The target was a Dabb family protein from Bacillota.

Target sequence: MKIESEVTMTHIVFFKLKESTPENQDQLAAILNKMQGKIDLVHEMEVGKDFLHSDRSFDVALIVRLDKENLDAYQNNALHCACKKEFAPLVDYSKTVDFE

Starting nanobody, numbered sequentially along the chain: QVQLVESGGGSVQAGGSLRLSCAASGNTDSIFTMGWFRQGPGKEREGVASIDTVQDRTYYTDSVKGRFTISQDNAKNTIYLQMNSLKPEDTAMYFCAGSQDLDWRLTSESDYKYWGRGTQVTVSS

This is the structural model for those sequences.
């Protein structure tokens, strides 16, 4: 029998800023990095700033690896929600993909 | 757990006004967009209006623009729908919905995770 709690997943978020400037990319990345190493259920976290700036580009990416069963707990985590409230004014929209 | 409770529905003659309320309780820190949907007799449920709970940005479907106003009171974890110039076509069960998504322009049911039970609005000619 396979237990779903043993399944690691990757949660990726691409952020599009209201104003796509290097300063705003830095600010968003800094807020996201407040979570680095602070959420016990997260195995790995990476924050990337886009350098290409093409018409197809997003501005910042967040990559999180965690057990699949913990996704809801991550979404509702107090630090995660606090960071999200803090960076929300910078963000126009975001898109996600979740895979095993 | 998140609970959404609508109120303020009722019957009104065409041209009249109603104000709906939706109170959110529970673990509401993860809700970044709230909205109103409606389902008329024999129709699919459709988006009506939505609001960004952090920045107060609003979005409306064309059929209600200029007549309906969505607003919020963050201190009460409550959103409102002021419905003016009501038409018989506005007759529907109205539902409050909440989303973790930052994009306030959410019109699809699949964008919303939390739902209320609905409040009936009936507009007679």
């Amino acid at each position: 029998m396979k237990i779903e709690s043993e399944v690691t997943m990757t949660h990726i978020v691409f952020f599009k800023l209201k104003e796509s400037t290097p300063e705003n990319q830095d600010q968003l990345a800094a807020i996201l990095n407040k979570m680095q190493g602070k959420i016990d259920l997260v195995h790995e976290m990476e924050v990337g700033k886009d350098f290409l700036h093409s018409d197809r580009s997003f501005d910042v990416a967040l990559i999180v690896r965690l057990d699949k069963e913990n996704l809801d707990a991550y979404q509702n985590n107090a630090l995660h929600c606090a960071c999200k409230k803090e960076f929300a004014p910078l963000v126009d929209y975001s898109k996600t993909v979740d895979f095993e | 757990q998140v609970q959404l409770v609508e109120s303020g529905g009722g019957s009104v003659q065409a041209g009249g006004s109603l104000r709906l309320s939706c109170a959110a309780s529970g673990n509401t820190d993860s809700i970044f967009t709230m909205g109103w949907f409606r389902q008329g007799p024999g129709k699919e449920r459709e988006g009506v209006a939505s609001i960004d709970t952090v920045q107060d940005r609003t979005y409306y479907t064309d059929s209600v623009k200029g007549r309906f106003t969505i607003s919020q009171d963050n201190a009460k974890n409550t959103i409102y729908l002021q419905m003016n110039s009501l038409k018989p076509e506005d007759t529907a069960m109205y539902f409050c919905a909440g989303s973790q998504d930052l994009d306030w322009r959410l019109t699809s049911e699949s964008d919303y995770k939390y739902w209320g039970r609905g409040t009936q609005v009936t507009v007679s000619s």

All structures and binding outcomes described here were predicted by computation, and none was measured in an assay.

## Variant 1: F32E, Q55M, D103L

In the starting binder, F32 of CDR1 lay against the target's K84 and K85, and D103 of CDR3 against its Y93. Q55 of CDR2 touched target P89 and hydrogen-bonded to K18 and the backbone of A88.

Predicted affinity fell sharply, and the starting design remained the parent. No reliable binding pose emerged. Replacing an aromatic ring with a charge at position 32 may have been costly, but the mutations could not be judged separately.

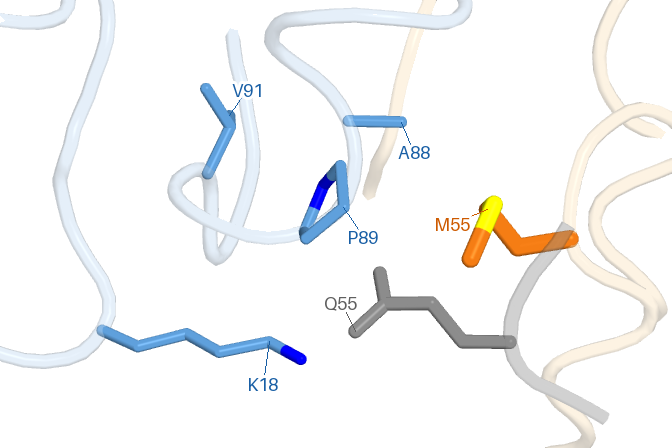
Q55M is shown near K18, A88, P89 and V91, with the old side chain gray, the new one orange and target residues blue. Throughout, dashed lines are the polar contacts of just the one model drawn; the text follows the consensus of the predictions, so the two can differ.

## Variant 2: Q55V, Q100Y, L102I

Q55 was changed again, along with two CDR3 residues. Q100 rested on target Q75 and hydrogen-bonded through its backbone to K84, while L102 touched K84, F87 and V91.

The modelled interaction got stronger, and all three mutations were carried forward. Y100 kept the glutamine's contacts and added hydrogen bonds to target D72 and N76. V55 retained only P89, and I102 stayed against K84 and F87. In CDR1, N27 gained a hydrogen bond to target N76, and F32 reached C81. The tyrosine's longer reach was a plausible cause, though this variant did not isolate it.

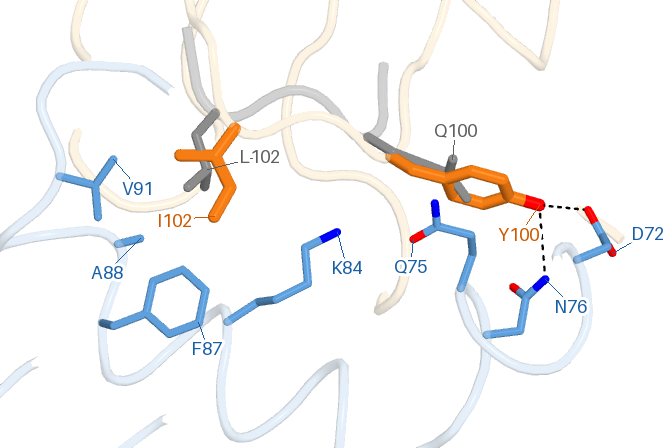
L102I and Q100Y are shown with target D72, Q75, N76, K84, F87, A88 and V91.

## Variant 3: W104Y

W104 of CDR3 only grazed D92, on a strand of the target.

Predicted affinity rose, making this variant the new parent. Tyrosine had the same marginal contact, so the interface offered no clear explanation. A smaller, more polar ring may have suited the loop better.

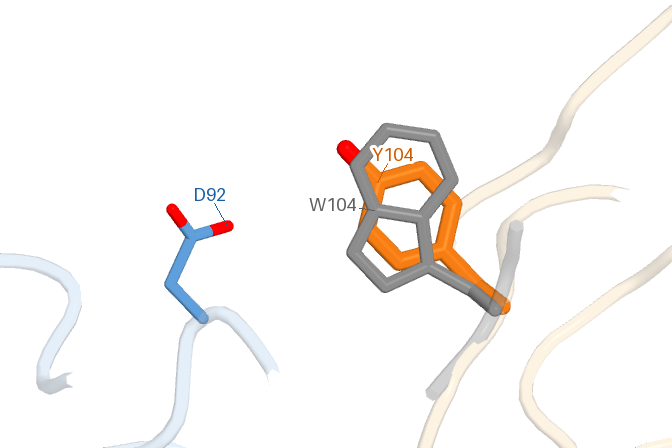
W104Y is shown beside target D92.

## Variant 4: Y100N

The parent's Y100 lay against the target's helical Q75 and N76, with hydrogen bonds to D72 and N76 and a backbone bond to K84.

The modelled interaction became much weaker, and Y100 was kept. Asparagine preserved only the Q75 contact and the backbone bond, and binder D29 no longer packed against K85. Although polar, the side chain was probably too short to reach the tyrosine's partners.

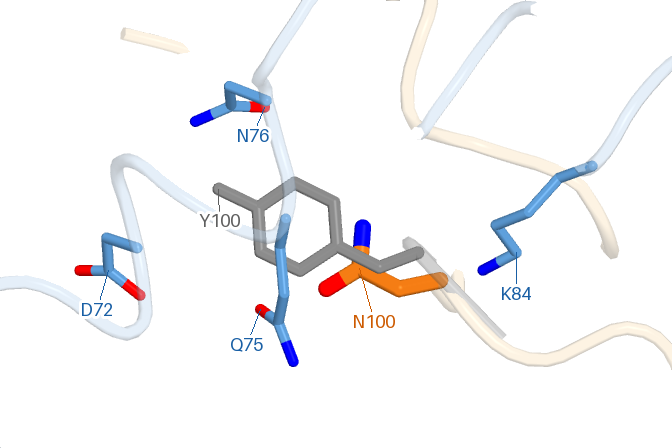
Y100N is shown with target D72, Q75, N76 and K84.

## Variant 5: R57F

R57 of CDR2 lay against target K18, a like charge, but also formed a salt bridge with D92 and a hydrogen bond to the V91 backbone.

With phenylalanine, predicted affinity fell, and the parent stood. The ring still touched K18 but could make neither polar interaction. Those bonds were apparently worth more than relief from charge repulsion.

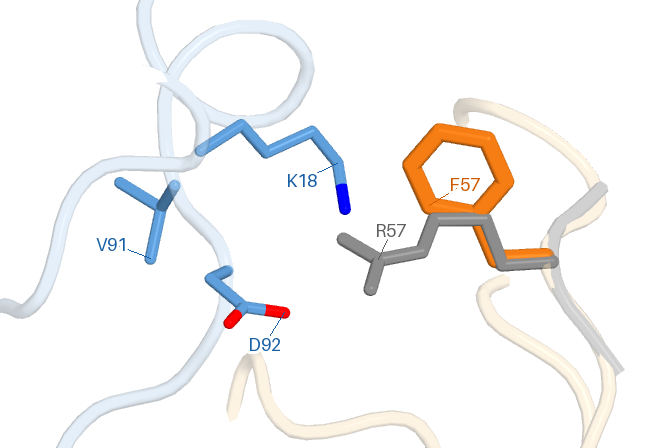
R57F is shown with target K18, V91 and D92.

## Variant 6: F32W

The binder's F32 sat on a helical patch formed by target C81, K84 and K85.

This mutation caused a large fall in predicted affinity and was discarded. Tryptophan touched K84, F87 and A88 instead. Binder S30 gained a backbone hydrogen bond to K84, and I102 bonded to S94, but V55 lost P89 and I102 lost A88. The larger ring seemed to fit only by rearranging the interface.

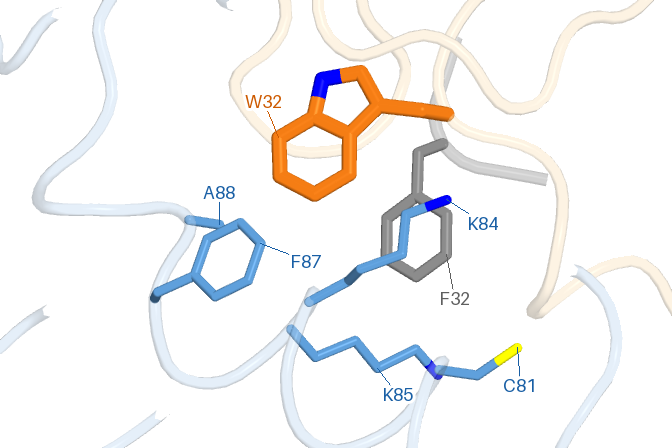
F32W is shown with target C81, K84, K85, F87 and A88.

## Variant 7: R57V

Valine replaced the long arginine that ran past target K18 to bond with V91 and D92.

The modelled interaction got far weaker, so R57 stayed. The complex could not be placed with confidence. Like phenylalanine, valine lacked a polar tip, and it was probably also too short to preserve the packing against K18.

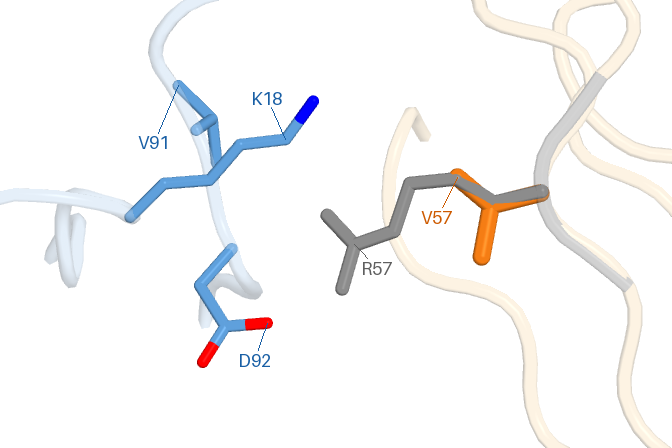
R57V, overlaid on the parent's pose, is shown with target K18, V91 and D92.

## Variant 8: S30P

S30 of CDR1 touched target N76 and hydrogen-bonded to it.

Predicted affinity dropped, and serine was retained. Proline lay against N76 and C81, but the hydrogen bond was gone, as was the one from binder N27 to N76. New contacts elsewhere, including binder D29 with C81, did not compensate. N76 appeared to favor polar partners, and proline may also have constrained the loop.

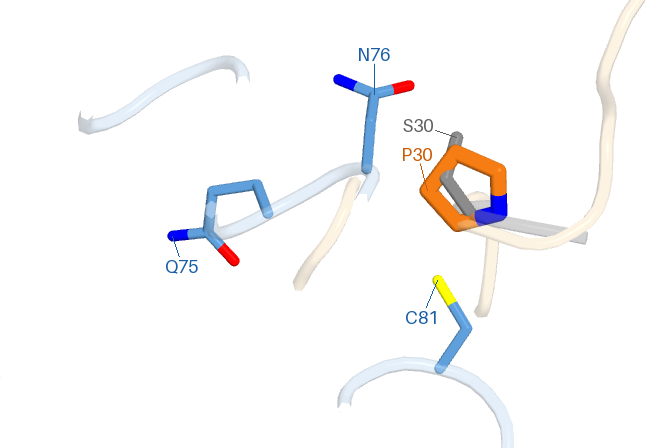
S30P is shown with target Q75, N76 and C81.

## Variant 9: F32T

A small, polar threonine replaced the binder ring that covered target C81, K84 and K85.

The result was a weaker modelled interaction, and the parent was unchanged. T32 reached only K84, although binder D29 picked up C81. Threonine probably offered too little nonpolar surface to cover the cysteine and the hydrocarbon portions of the lysines.

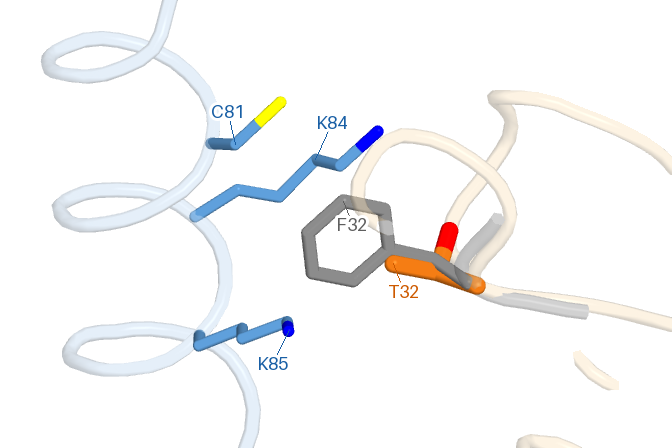
F32T is shown with target C81, K84 and K85.

## Variant 10: Y100Q

This mutation restored the starting glutamine in place of the tyrosine that bonded to target D72 and N76.

Predicted affinity fell, and the reversion was dropped. Q100 kept the Q75 contact and the backbone bond to K84 but lost D72 and N76. Because nothing else was mutated, the result supported a contribution from Y100 to the gain in variant 2.

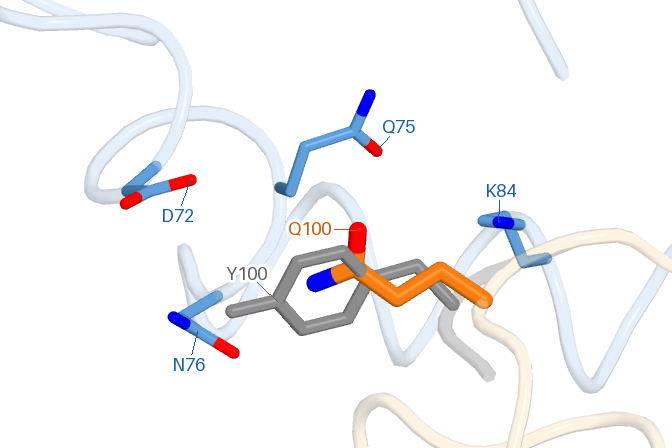
Y100Q is shown with target D72, Q75, N76 and K84.

## Variant 11: N27S, R57I, Y100D

Each CDR was altered. Binder N27 had hydrogen-bonded to target N76, R57 had engaged K18, V91 and D92, and Y100 had bonded to D72, N76 and K84.

Predicted affinity fell steeply, and none of the mutations was kept. The model gave no dependable pose. Positions 57 and 100 had each proved sensitive already, and aspartate may have been repelled by target D72, but the individual costs were unknown.

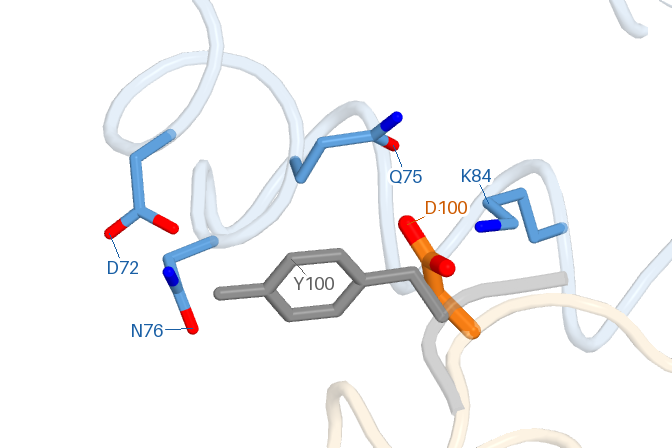
Y100D, overlaid on the parent's pose, is shown with target D72, Q75, N76 and K84.

## Variant 12: Y100H

Histidine put a smaller polar ring where the binder's tyrosine had lain on target Q75 and reached D72 and N76.

The modelled interaction weakened, leaving Y100 in place. H100 held only Q75 and the backbone bond to K84, as asparagine and glutamine had. A ring alone was evidently insufficient, and tyrosine's length and terminal hydroxyl probably mattered.

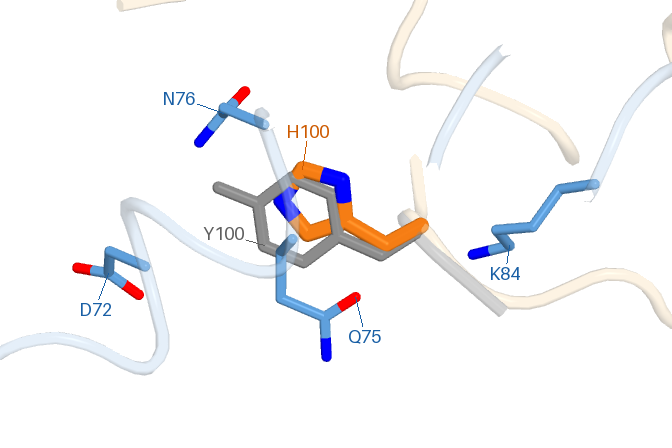
Y100H is shown with target D72, Q75, N76 and K84.

## Variant 13: Y114V

Y114, at the end of CDR3, made only slight contact with target N76.

Predicted affinity declined, and the parent was retained. Valine had no consistent target contact. Binder N27 also lost its hydrogen bond to N76, and K113 its salt bridge with D72, suggesting that the tyrosine helped position other interface residues.

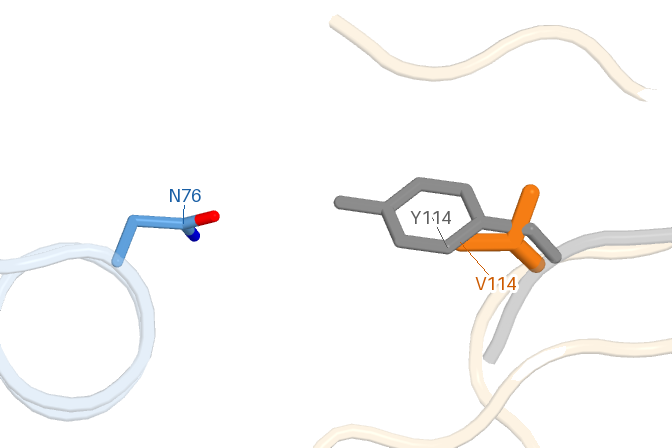
Y114V is shown beside target N76.

## Variant 14: D103Y

The binder's D103 brushed the target strand at Y93, S94 and K95.

The modelled interaction got weaker, so D103 stayed. The new tyrosine found no stable partner. Its neighbor Y104 settled against target D92, Y93 and S94, while Y100 lost its bond to D72 and I102 lost F87. CDR3 seemed to have traded useful helix contacts for less valuable ones on the strand.

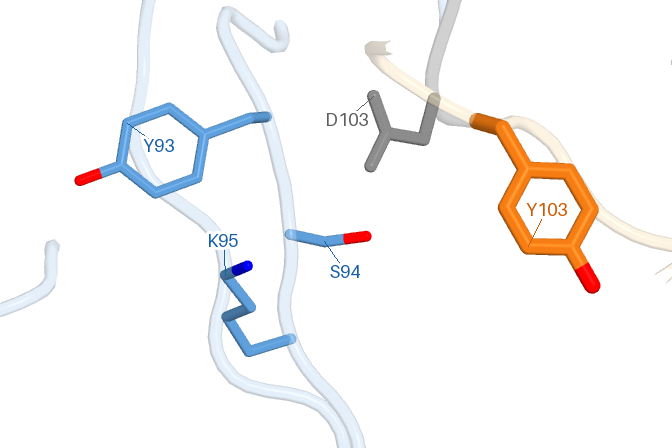
D103Y is shown with target Y93, S94 and K95.

## Variant 15: F32L, I102L, Y104F

In the parent, F32 covered target C81, K84 and K85, I102 touched K84, F87 and A88, and Y104 grazed D92.

Together these conservative mutations lowered predicted affinity, and they were set aside. L32 lost C81, L102 kept only A88, and F104 still just skimmed D92. Y100 also lost its bond to D72. Poorer nonpolar packing was a likely cause, though no single mutation could be blamed.

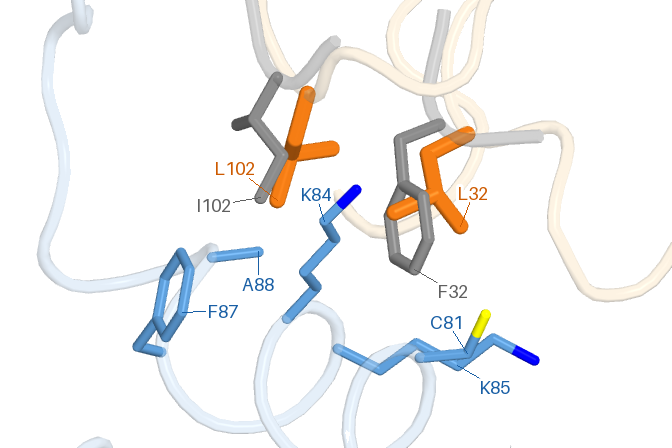
I102L and F32L are shown with target C81, K84, K85, F87 and A88.

## Variant 16: D101S

D101 lay between Y100 and I102 in CDR3 and had no lasting contact with the target.

Predicted affinity rose, and this variant became the parent. Serine made no steady contact either, but binder I102 exchanged A88 for V91, and R105 gained a hydrogen bond to the D92 backbone. Similar contacts had appeared in less successful variants, so they did not fully explain the gain. Removing the charge may have helped the loop settle.

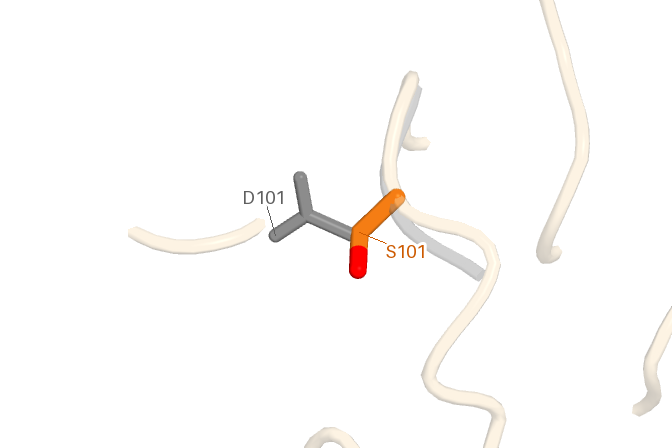
D101S is shown with no target residue close enough to be drawn.

## Variant 17: F32L

Leucine was now tested alone in place of the binder's F32, which still lay on target C81, K84 and K85.

The modelled interaction became weaker, and F32 was kept. L32 touched the lysines but missed C81, and new packing of Y100 on N76 and I102 on A88 did not make up for it. Like threonine and tryptophan, leucine apparently matched this patch less well than phenylalanine.

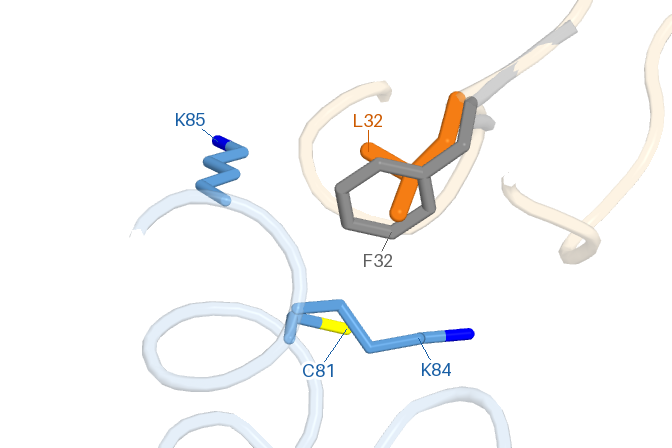
F32L is shown with target C81, K84 and K85.

## The final design and the target's preferences

The best design was variant 16, carrying Q55V, Q100Y, D101S, L102I and W104Y. Its predicted affinity was far higher than that of the starting nanobody, and its interface was modelled with confidence.

Final sequence: QVQLVESGGGSVQAGGSLRLSCAASGNTDSIFTMGWFRQGPGKEREGVASIDTVVDRTYYTDSVKGRFTISQDNAKNTIYLQMNSLKPEDTAMYFCAGSYSIDYRLTSESDYKYWGRGTQVTVSS

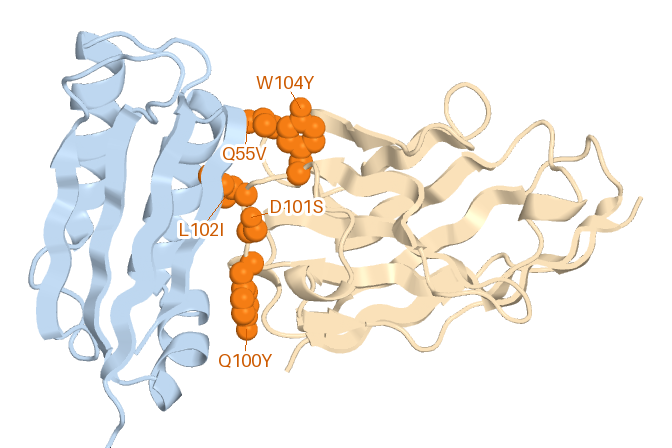
The whole final complex is shown with the target pale blue, the binder pale orange and the side chains that differ from the start as orange spheres.

The predictions favored phenylalanine at binder position 32 to cover target C81, K84 and K85, and tyrosine at 100 to reach D72 and N76. They also favored arginine at 57 for its polar reach toward V91 and D92, despite nearby K18, and a hydrogen-bonding serine at 30 for N76. Branched nonpolar residues at 54, 55 and 102 covered the target's K84, F87, A88, P89 and V91, although none was tested alone. Binder D29, R105 and K113 supplied salt bridges to K85, D92 and D72, respectively.

Among positions with little direct contact, the predictions preferred serine at 101 and tyrosine at 104 and 114. They argued against larger or smaller side chains at 32, shorter ones at 100, nonpolar ones at 57, proline at 30 and a bulky ring at 103.